Student: The target is a MarR family DNA-binding transcriptional regulator from Mycobacteriaceae, possibly just one domain of it: MKGVTELAKADKRRADGPGARTVTESTTMLLIAAGRLAQRRFEAALAEQNLTLRHIGAIGHLARNPELSYSDLARRARVTPQSMHATIGQLVDLGAVVTETRGRASYPRLTERGHELLAFAADASSACDETLGIEESVVAELREELKKVALQSFADESLS

The starting binder is a nanobody, numbered sequentially along its chain rather than by an antibody scheme: QVQLQESGGGLVQAGGSLRLSCAASGTTFDALPMGWYRQAPGKEREFVAAIFDDELELYADSVKGRFTISRDNAKNTVYLQMNSLKPEDTAVYYCAVLTLDLDQVAFTFYWGQGTQVTVSS

In silico complex, binder last:
């Protein structure tokens, strides 16, 4: 059974070499899997304050642009107006948002509690970095490489 | 409302220089990646340059060595210094900022209005 042994050797060499990567060994697939893991951990941390990614997304939009309407928020979050109304209603219940009427339109406004929850989310994201199981100096290097990946989005946007 | 306002365009002779500016208004923007695109008449919009911070820059091959991107976070402004301009650099130049939207876990672009650059022979 000569051919079986030779094929096993060739498969091992291909799997170990730079040009012989499997799907599960690709950097792309590891980034996807690691990203989903990081997201679940961040969501679990947010849930301790009854927050979701949609909550923090909406709070973040309002912190950057205090004049946004419900329609503006729905468009930025890429959700229906009904979904955004539900999200804002939950933020009102959390004390993070109040509504303010200007003419016929209603505008959500961040409260002091809303700003505190945004700061909590920032701290939670930093704490989640420590759960990656990666040395702190390597996390710093990884962050710098991920910034380069973010910059590639500019070149990719031209292709889209 | 976040708005990106480009300025500094105009008419210049080949070999000349221009400096484009892009100011954000209606909010402060953090150290988010910002960049420049251009679109010549009848052509697709193409990437020119992007900057994350003063050490992380990306340039299209066609402008490397001639164009320099920079930013001033205190003024909420990004700049594009364009030197050794050629007629093929004639285009409308657009500023863009890349945000990380947590609700989508995705990058989203916001675009400026554009400023015309014309390089004559």

Where does it sit?

Tutor: Across two patches. The binder's CDR2, framework and parts of CDR1 and CDR3 cover a target helix and the loop after it, around Lys147, Leu151 and Phe154. CDR3 also reaches target Gly57, His61 and the basic stretch from Arg76 to Arg78. All the structures here are predictions, and the outcomes are computed from them, not measured.

Student: Does changing binder Phe29 to Asp improve binding?

Tutor: No, predicted binding is neither better nor worse. Phe29, in CDR1, has no stable contact, and Asp only grazes target Arg64. The starting design stays.

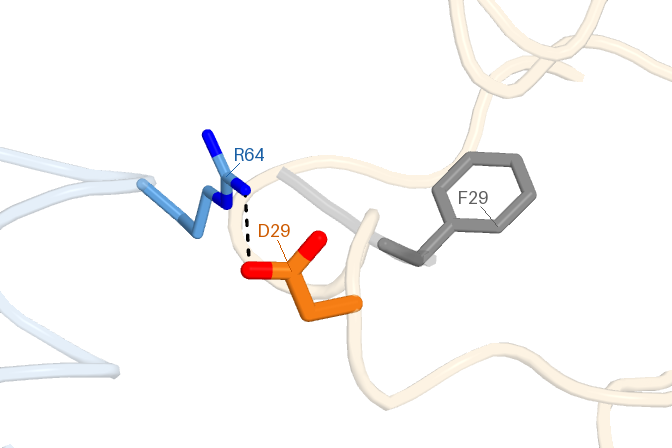
Phe29 to Asp near target Arg64, with the old side chain gray, the new one orange and target residues blue. Dashes in these pictures mark polar contacts in a single prediction; only those that persist from model to model count as bonds in the text.

Student: Are Phe52 to Leu, Leu58 to Val and Asp103 to Ser worth making together?

Tutor: Not for binding; no change is expected, so they are left out. In CDR2, Leu52 keeps target Lys147 and adds Lys148 and Leu151, while the shorter Val58 keeps target Leu151 but loses Gln152. In CDR3, Ser103 gives up the hydrogen bond to target His61. Gains and losses may cancel.

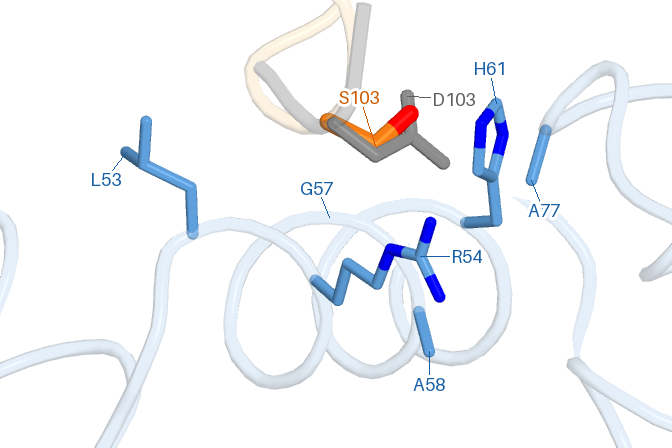
Asp103 to Ser, with target Gly57, His61 and Ala77.

Student: If I introduce Gly26 to Arg, Leu58 to Tyr and Tyr110 to Leu, does binding go down?

Tutor: Yes, it is predicted to drop. Arg26 finds no lasting partner, and Tyr58 touches target Leu151 but not Gln152. Leu110, lacking tyrosine's ring and hydroxyl, loses both packing and a hydrogen bond with target Arg76. That is a plausible cost, though this design cannot isolate it.

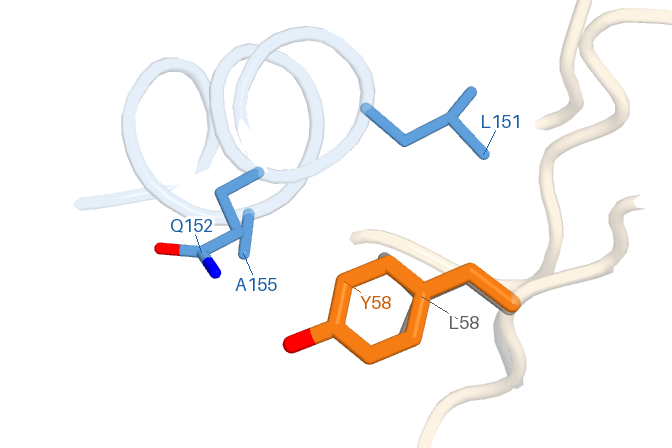
Leu58 to Tyr, with target Leu151, Gln152 and Ala155.

Student: Tighter or looser after Gln104 to Arg?

Tutor: Neither, really, in the prediction. Gln104 hydrogen-bonds to the backbone of target Ala77 and lies against Arg78. Arginine loses that bond but still rests on target Arg78, apparently tolerating the like charge.

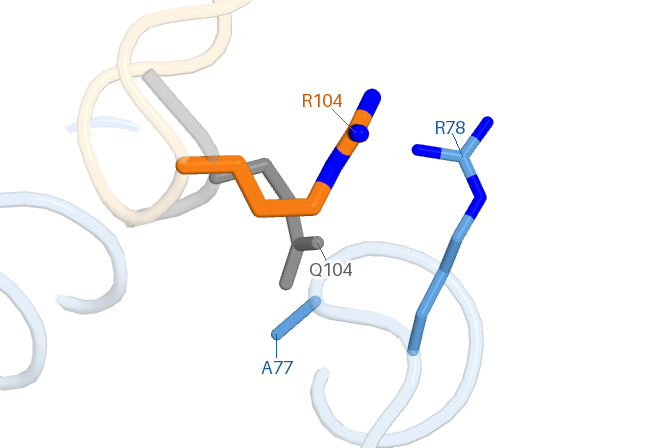
Gln104 to Arg, with target Ala77 and Arg78.

Student: What is your verdict on Phe52 to Asp with Asp101 to Arg: help, hindrance or neither?

Tutor: Neither, as modelled. Asp52 loses the ring's packing against target Lys147, although binder Asp54 gains a salt bridge to that lysine. Asp101 only skims the target, whereas the longer Arg101 hydrogen-bonds to the backbone of target Ala77 and meets Arg78. The start remains the best design so far.

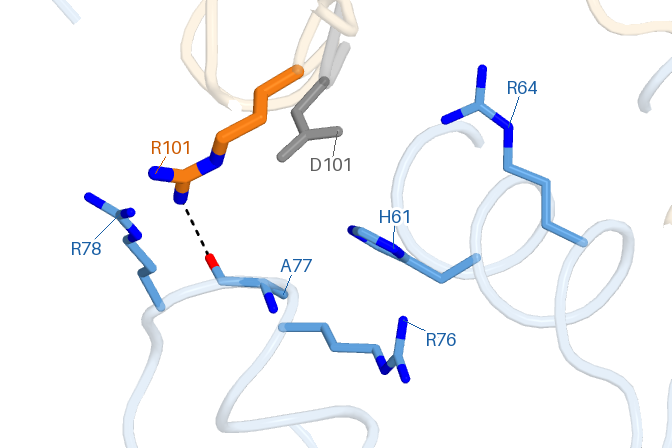
Asp101 to Arg, with target Arg76, Ala77 and Arg78.

Student: Is a design with Asp103 to Gly, Thr108 to Val and Phe109 to Tyr an improvement?

Tutor: No, a large predicted regression. Gly103 and Val108 make no stable contact, and the binder shifts. Phe109 lies against target Ser153, Phe154 and Glu157, but Tyr109 hydrogen-bonds to target His61, Asn65 and Arg76 instead. Binder Phe47 and Ala50 also come off target Phe154, so the new polar bonds may not repay the lost hydrophobic packing.

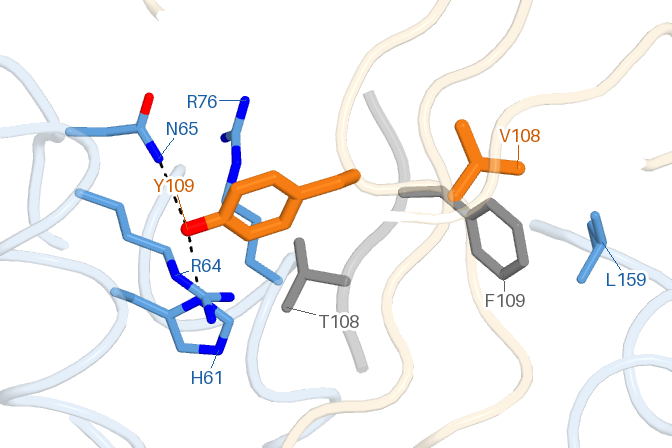
Phe109 to Tyr and Thr108 to Val, with target His61, Asn65 and Arg76.

Student: I'm thinking about Ile51 to Phe, Asp103 to Glu and Phe107 to Asn. Worth it?

Tutor: Probably not; binding is predicted to fall sharply. Originally, Ile51 brushes target Leu151, Asp103 bonds to target His61, and Phe107 covers target Ala150. The altered binder cannot be placed reliably, so there are no new contacts to explain the fall.

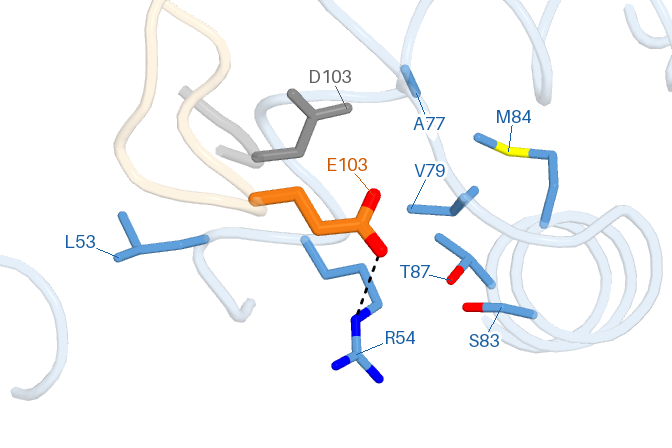
Asp103 to Glu, with target Leu53, Arg54 and Ala77.

Student: Does binding go down with Gly35 to Leu?

Tutor: No, it is expected to hold steady. Glycine scarcely reaches target Phe154, while leucine settles against target Leu151. Binder Tyr37 switches its hydrogen bond from the backbone of target Phe154 to that of Leu151. Contacts seem to be traded without net benefit.

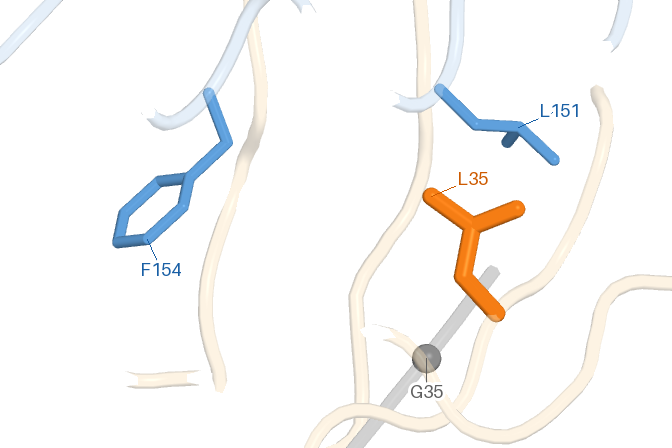
Gly35 to Leu, with target Leu151 and Phe154.

Student: Tighter or looser with Leu56 to Phe and Phe109 to Tyr?

Tutor: Looser, by prediction. Phe56 keeps target Lys147 and Lys148 and adds Glu144, but binder Glu55 now sits near that like charge. Tyr109 hydrogen-bonds to target Ser153, yet both it and binder Trp111 lose target Glu157. This is another setback involving Tyr109, though neither isolates it.

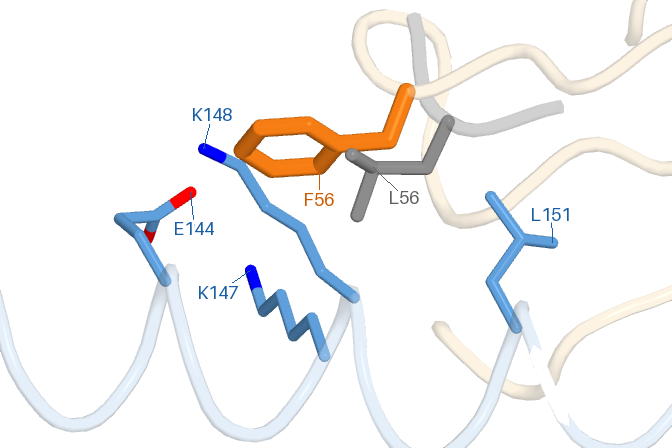
Leu56 to Phe, with target Glu144, Lys147 and Lys148.

Student: Would Leu56 to Arg with Gln104 to Trp help, hinder or do neither?

Tutor: Hinder greatly, according to the prediction. Leu56 rests on target Lys147 and Lys148, where arginine might be repelled, and tryptophan might be too bulky for glutamine's place beside target Ala77. With no trustworthy pose, both ideas are conjecture.

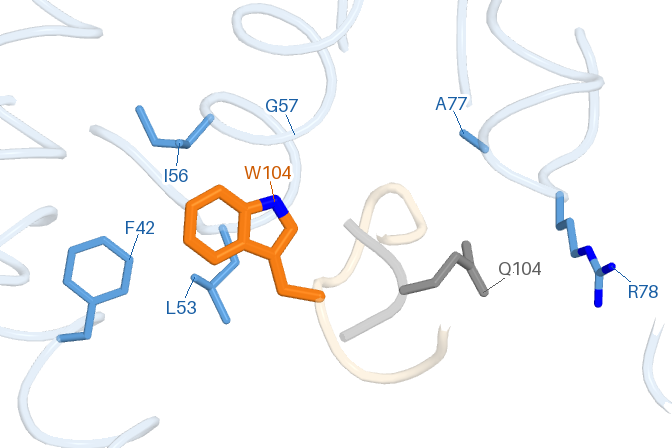
Gln104 to Trp, with target Ile56, Ala77 and Arg78.

Student: Do Phe52 to Val, Leu58 to Val and Gln104 to Glu improve binding?

Tutor: No, the computed result is a regression. Val52 keeps target Lys147 and adds Leu151, but Val58 loses target Gln152, and binder Leu56 leaves both target lysines. Glu104 loses the backbone bond to target Ala77 and forms no salt bridge with Arg78. An opposite charge nearby does not guarantee pairing.

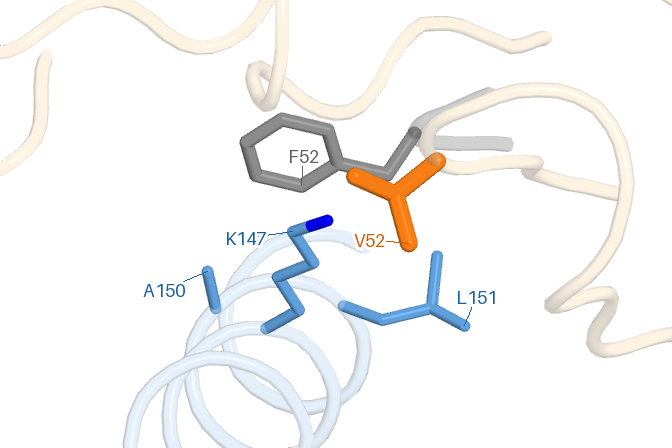
Phe52 to Val, with target Lys147, Ala150 and Leu151.

Student: Is Leu102 to Asn with Phe107 to Pro worthwhile?

Tutor: Probably not; weaker binding is predicted. Either residue at 102 only skims target Leu53, Ile56 and Gly57. Pro107 loses the ring's contact with target Ala150 and may constrain CDR3, but either substitution could be responsible.

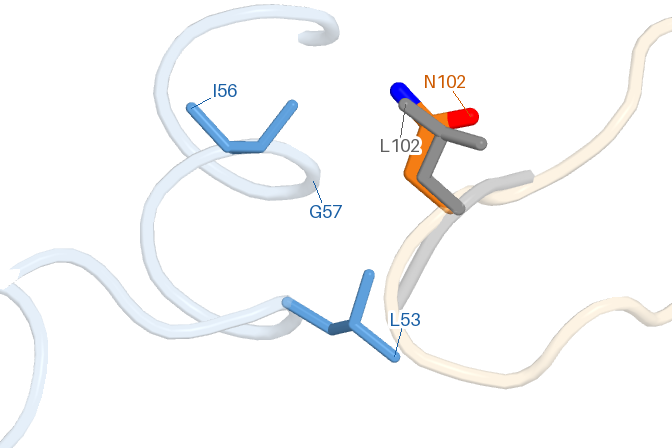
Leu102 to Asn, with target Leu53, Ile56 and Gly57.

Student: If I change Asp53 to Phe, does binding drop?

Tutor: Yes, steeply, in the prediction. Binder Asp53 forms a salt bridge with target Lys147, which phenylalanine hardly touches. Yet binder Asp54 takes over the bridge, and an earlier design loses it harmlessly, so the contacts don't explain so large a drop. The start is still the best design so far.

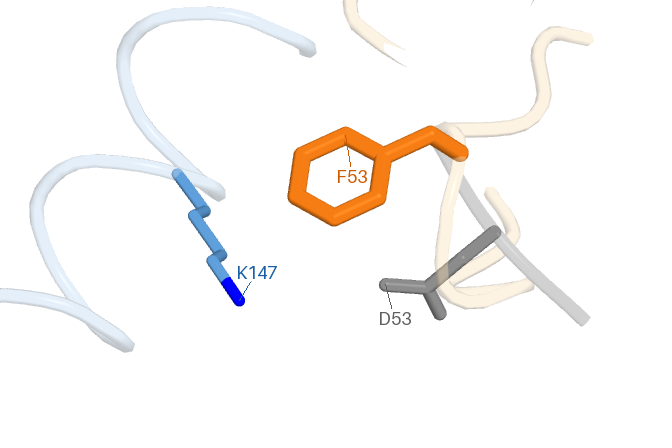
Asp53 to Phe, with target Lys147.

Student: Tighter or looser after Asp103 to Gly and Phe109 to Met?

Tutor: Tighter, as predicted from the structure, and this becomes the best design so far. Gly103 gives up the bond to target His61. Flexible, nonpolar Met109 stays on target Phe154, while binder Tyr37 gains hydrogen bonds to the backbone of target Ala155 and Glu157. Gly103 also appears in a much poorer design, so its companions seem to matter. Both substitutions carry forward.

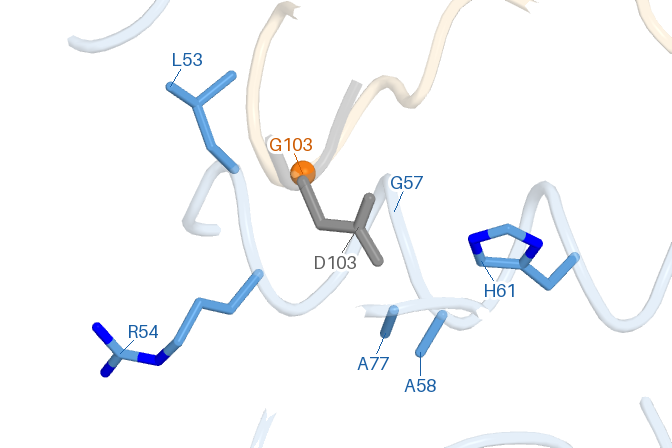
Asp103 to Gly, with target Leu53, Gly57 and His61.

Student: On that background, is Asp101 to Arg a help, a hindrance or neither?

Tutor: Neither for predicted binding, so it is not kept here. Aspartate brushes target His61, Arg76 and Ala77, while arginine lies against target Ala77 and Arg78. Repulsion from the latter may offset the added packing.

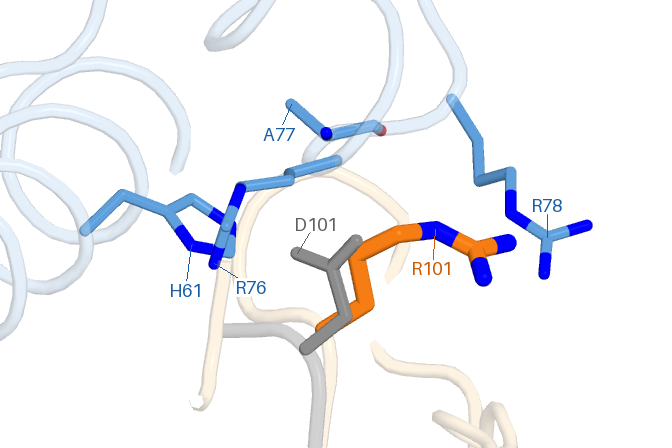
Asp101 to Arg, with target His61, Arg76, Ala77 and Arg78.

Student: Does Leu102 to Val represent an improvement?

Tutor: Yes, a predicted improvement, making it the best design so far. Leu102 now contacts target Ile56, and so does valine. The smaller, branched side chain may fit that nonpolar spot more comfortably, but the contacts reveal no clear cause.

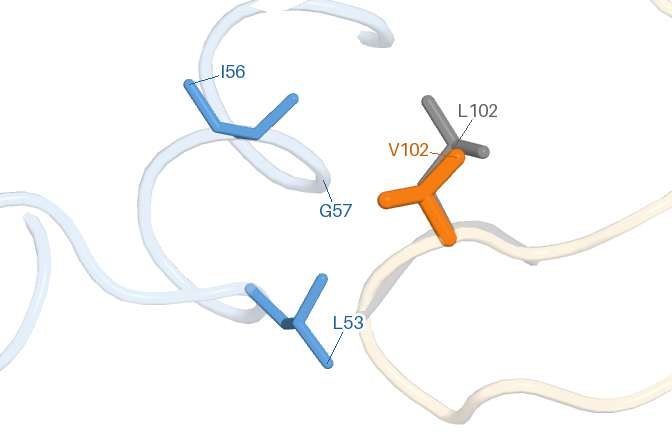
Leu102 to Val, with target Leu53, Ile56 and Gly57.

Student: What about adding Phe29 to Leu and Val102 to Asn? Worth it?

Tutor: Probably not; binding is expected to fall, so Val102 stays. Position 29 remains without a steady partner. Asn102 still meets target Ile56, but a polar amide probably suits it less well. Elsewhere, binder Pro33 loses target Leu151 and Phe154, so the cause is uncertain.

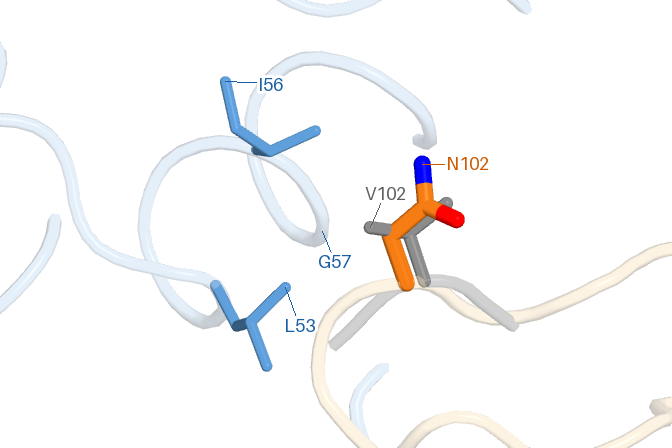
Val102 to Asn, with target Leu53, Ile56 and Gly57.

Student: If I introduce Phe29 to Asp, Pro33 to Ala and Asp101 to Arg, does binding go down?

Tutor: No, predicted binding rises greatly, and all three are kept. Where Phe29 has no partner, Asp29 forms a salt bridge with target Arg76 and uses its backbone to hydrogen-bond to target Arg64. Ala33 gives up proline's contacts with target Ala150, Leu151 and Phe154. Arg101 replaces a glancing contact with a bond to the backbone of target Ala77. The binder shifts, and its Tyr37 now bonds to the backbone of target Leu151.

Asp29 and Arg101 are each neutral alone on earlier backgrounds. Removing proline may let the binder settle where both are useful, but no design tests Ala33 separately.

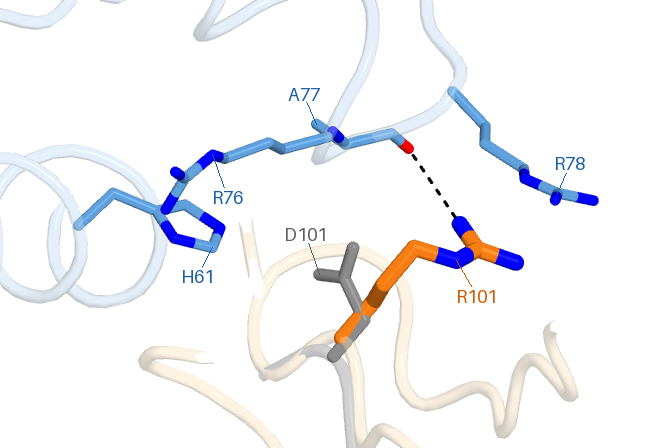
Asp101 to Arg, alongside target His61, Arg76, Ala77 and Arg78.

Student: Which design is best overall?

Tutor: That one, with Asp29, Ala33, Arg101, Val102, Gly103 and Met109. Its interface is modelled with confidence, and it is predicted to bind far better than the start: QVQLQESGGGLVQAGGSLRLSCAASGTTDDALAMGWYRQAPGKEREFVAAIFDDELELYADSVKGRFTISRDNAKNTVYLQMNSLKPEDTAVYYCAVLTLRVGQVAFTMYWGQGTQVTVSS

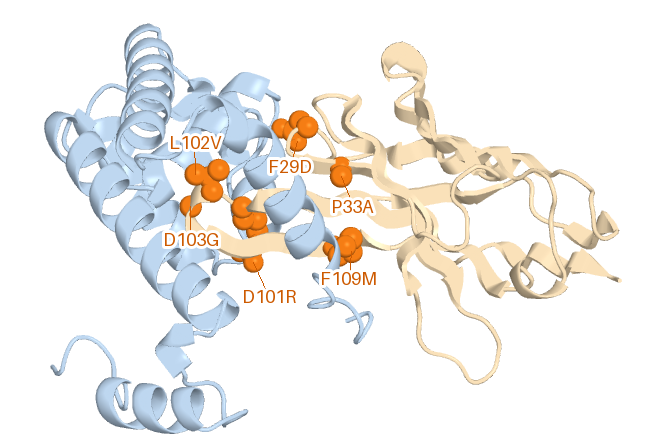
The whole final complex, with the target pale blue, the binder pale orange and side chains that differ from the start as orange spheres.

Student: So what does this target want from a binder?

Tutor: The predictions favor nonpolar and aromatic cover from target Ala150 to Phe154. Binder Phe47, Ala50, Phe52 and Leu58 surround target Leu151; binder Leu98 and Phe107 cover target Ala150; binder Tyr37 and Trp111 meet target Phe154; and binder Met109 lies on target Ser153.

Around that core, they favor well-placed acids: binder Asp29 by target Arg64 and Arg76, and a CDR2 aspartate by target Lys147. In CDR3, the favored combination has a long hydrogen-bond donor at 101 reaching target Ala77, a compact nonpolar valine at 102, and glycine at 103. Of the kept substitutions, only valine shows a predicted gain by itself.

They argue against Phe at binder position 53. Less certainly, because these come with other substitutions, they disfavor Asn102, Tyr109, Arg56 paired with Trp104, and removing the aromatic rings at binder positions 107 and 110.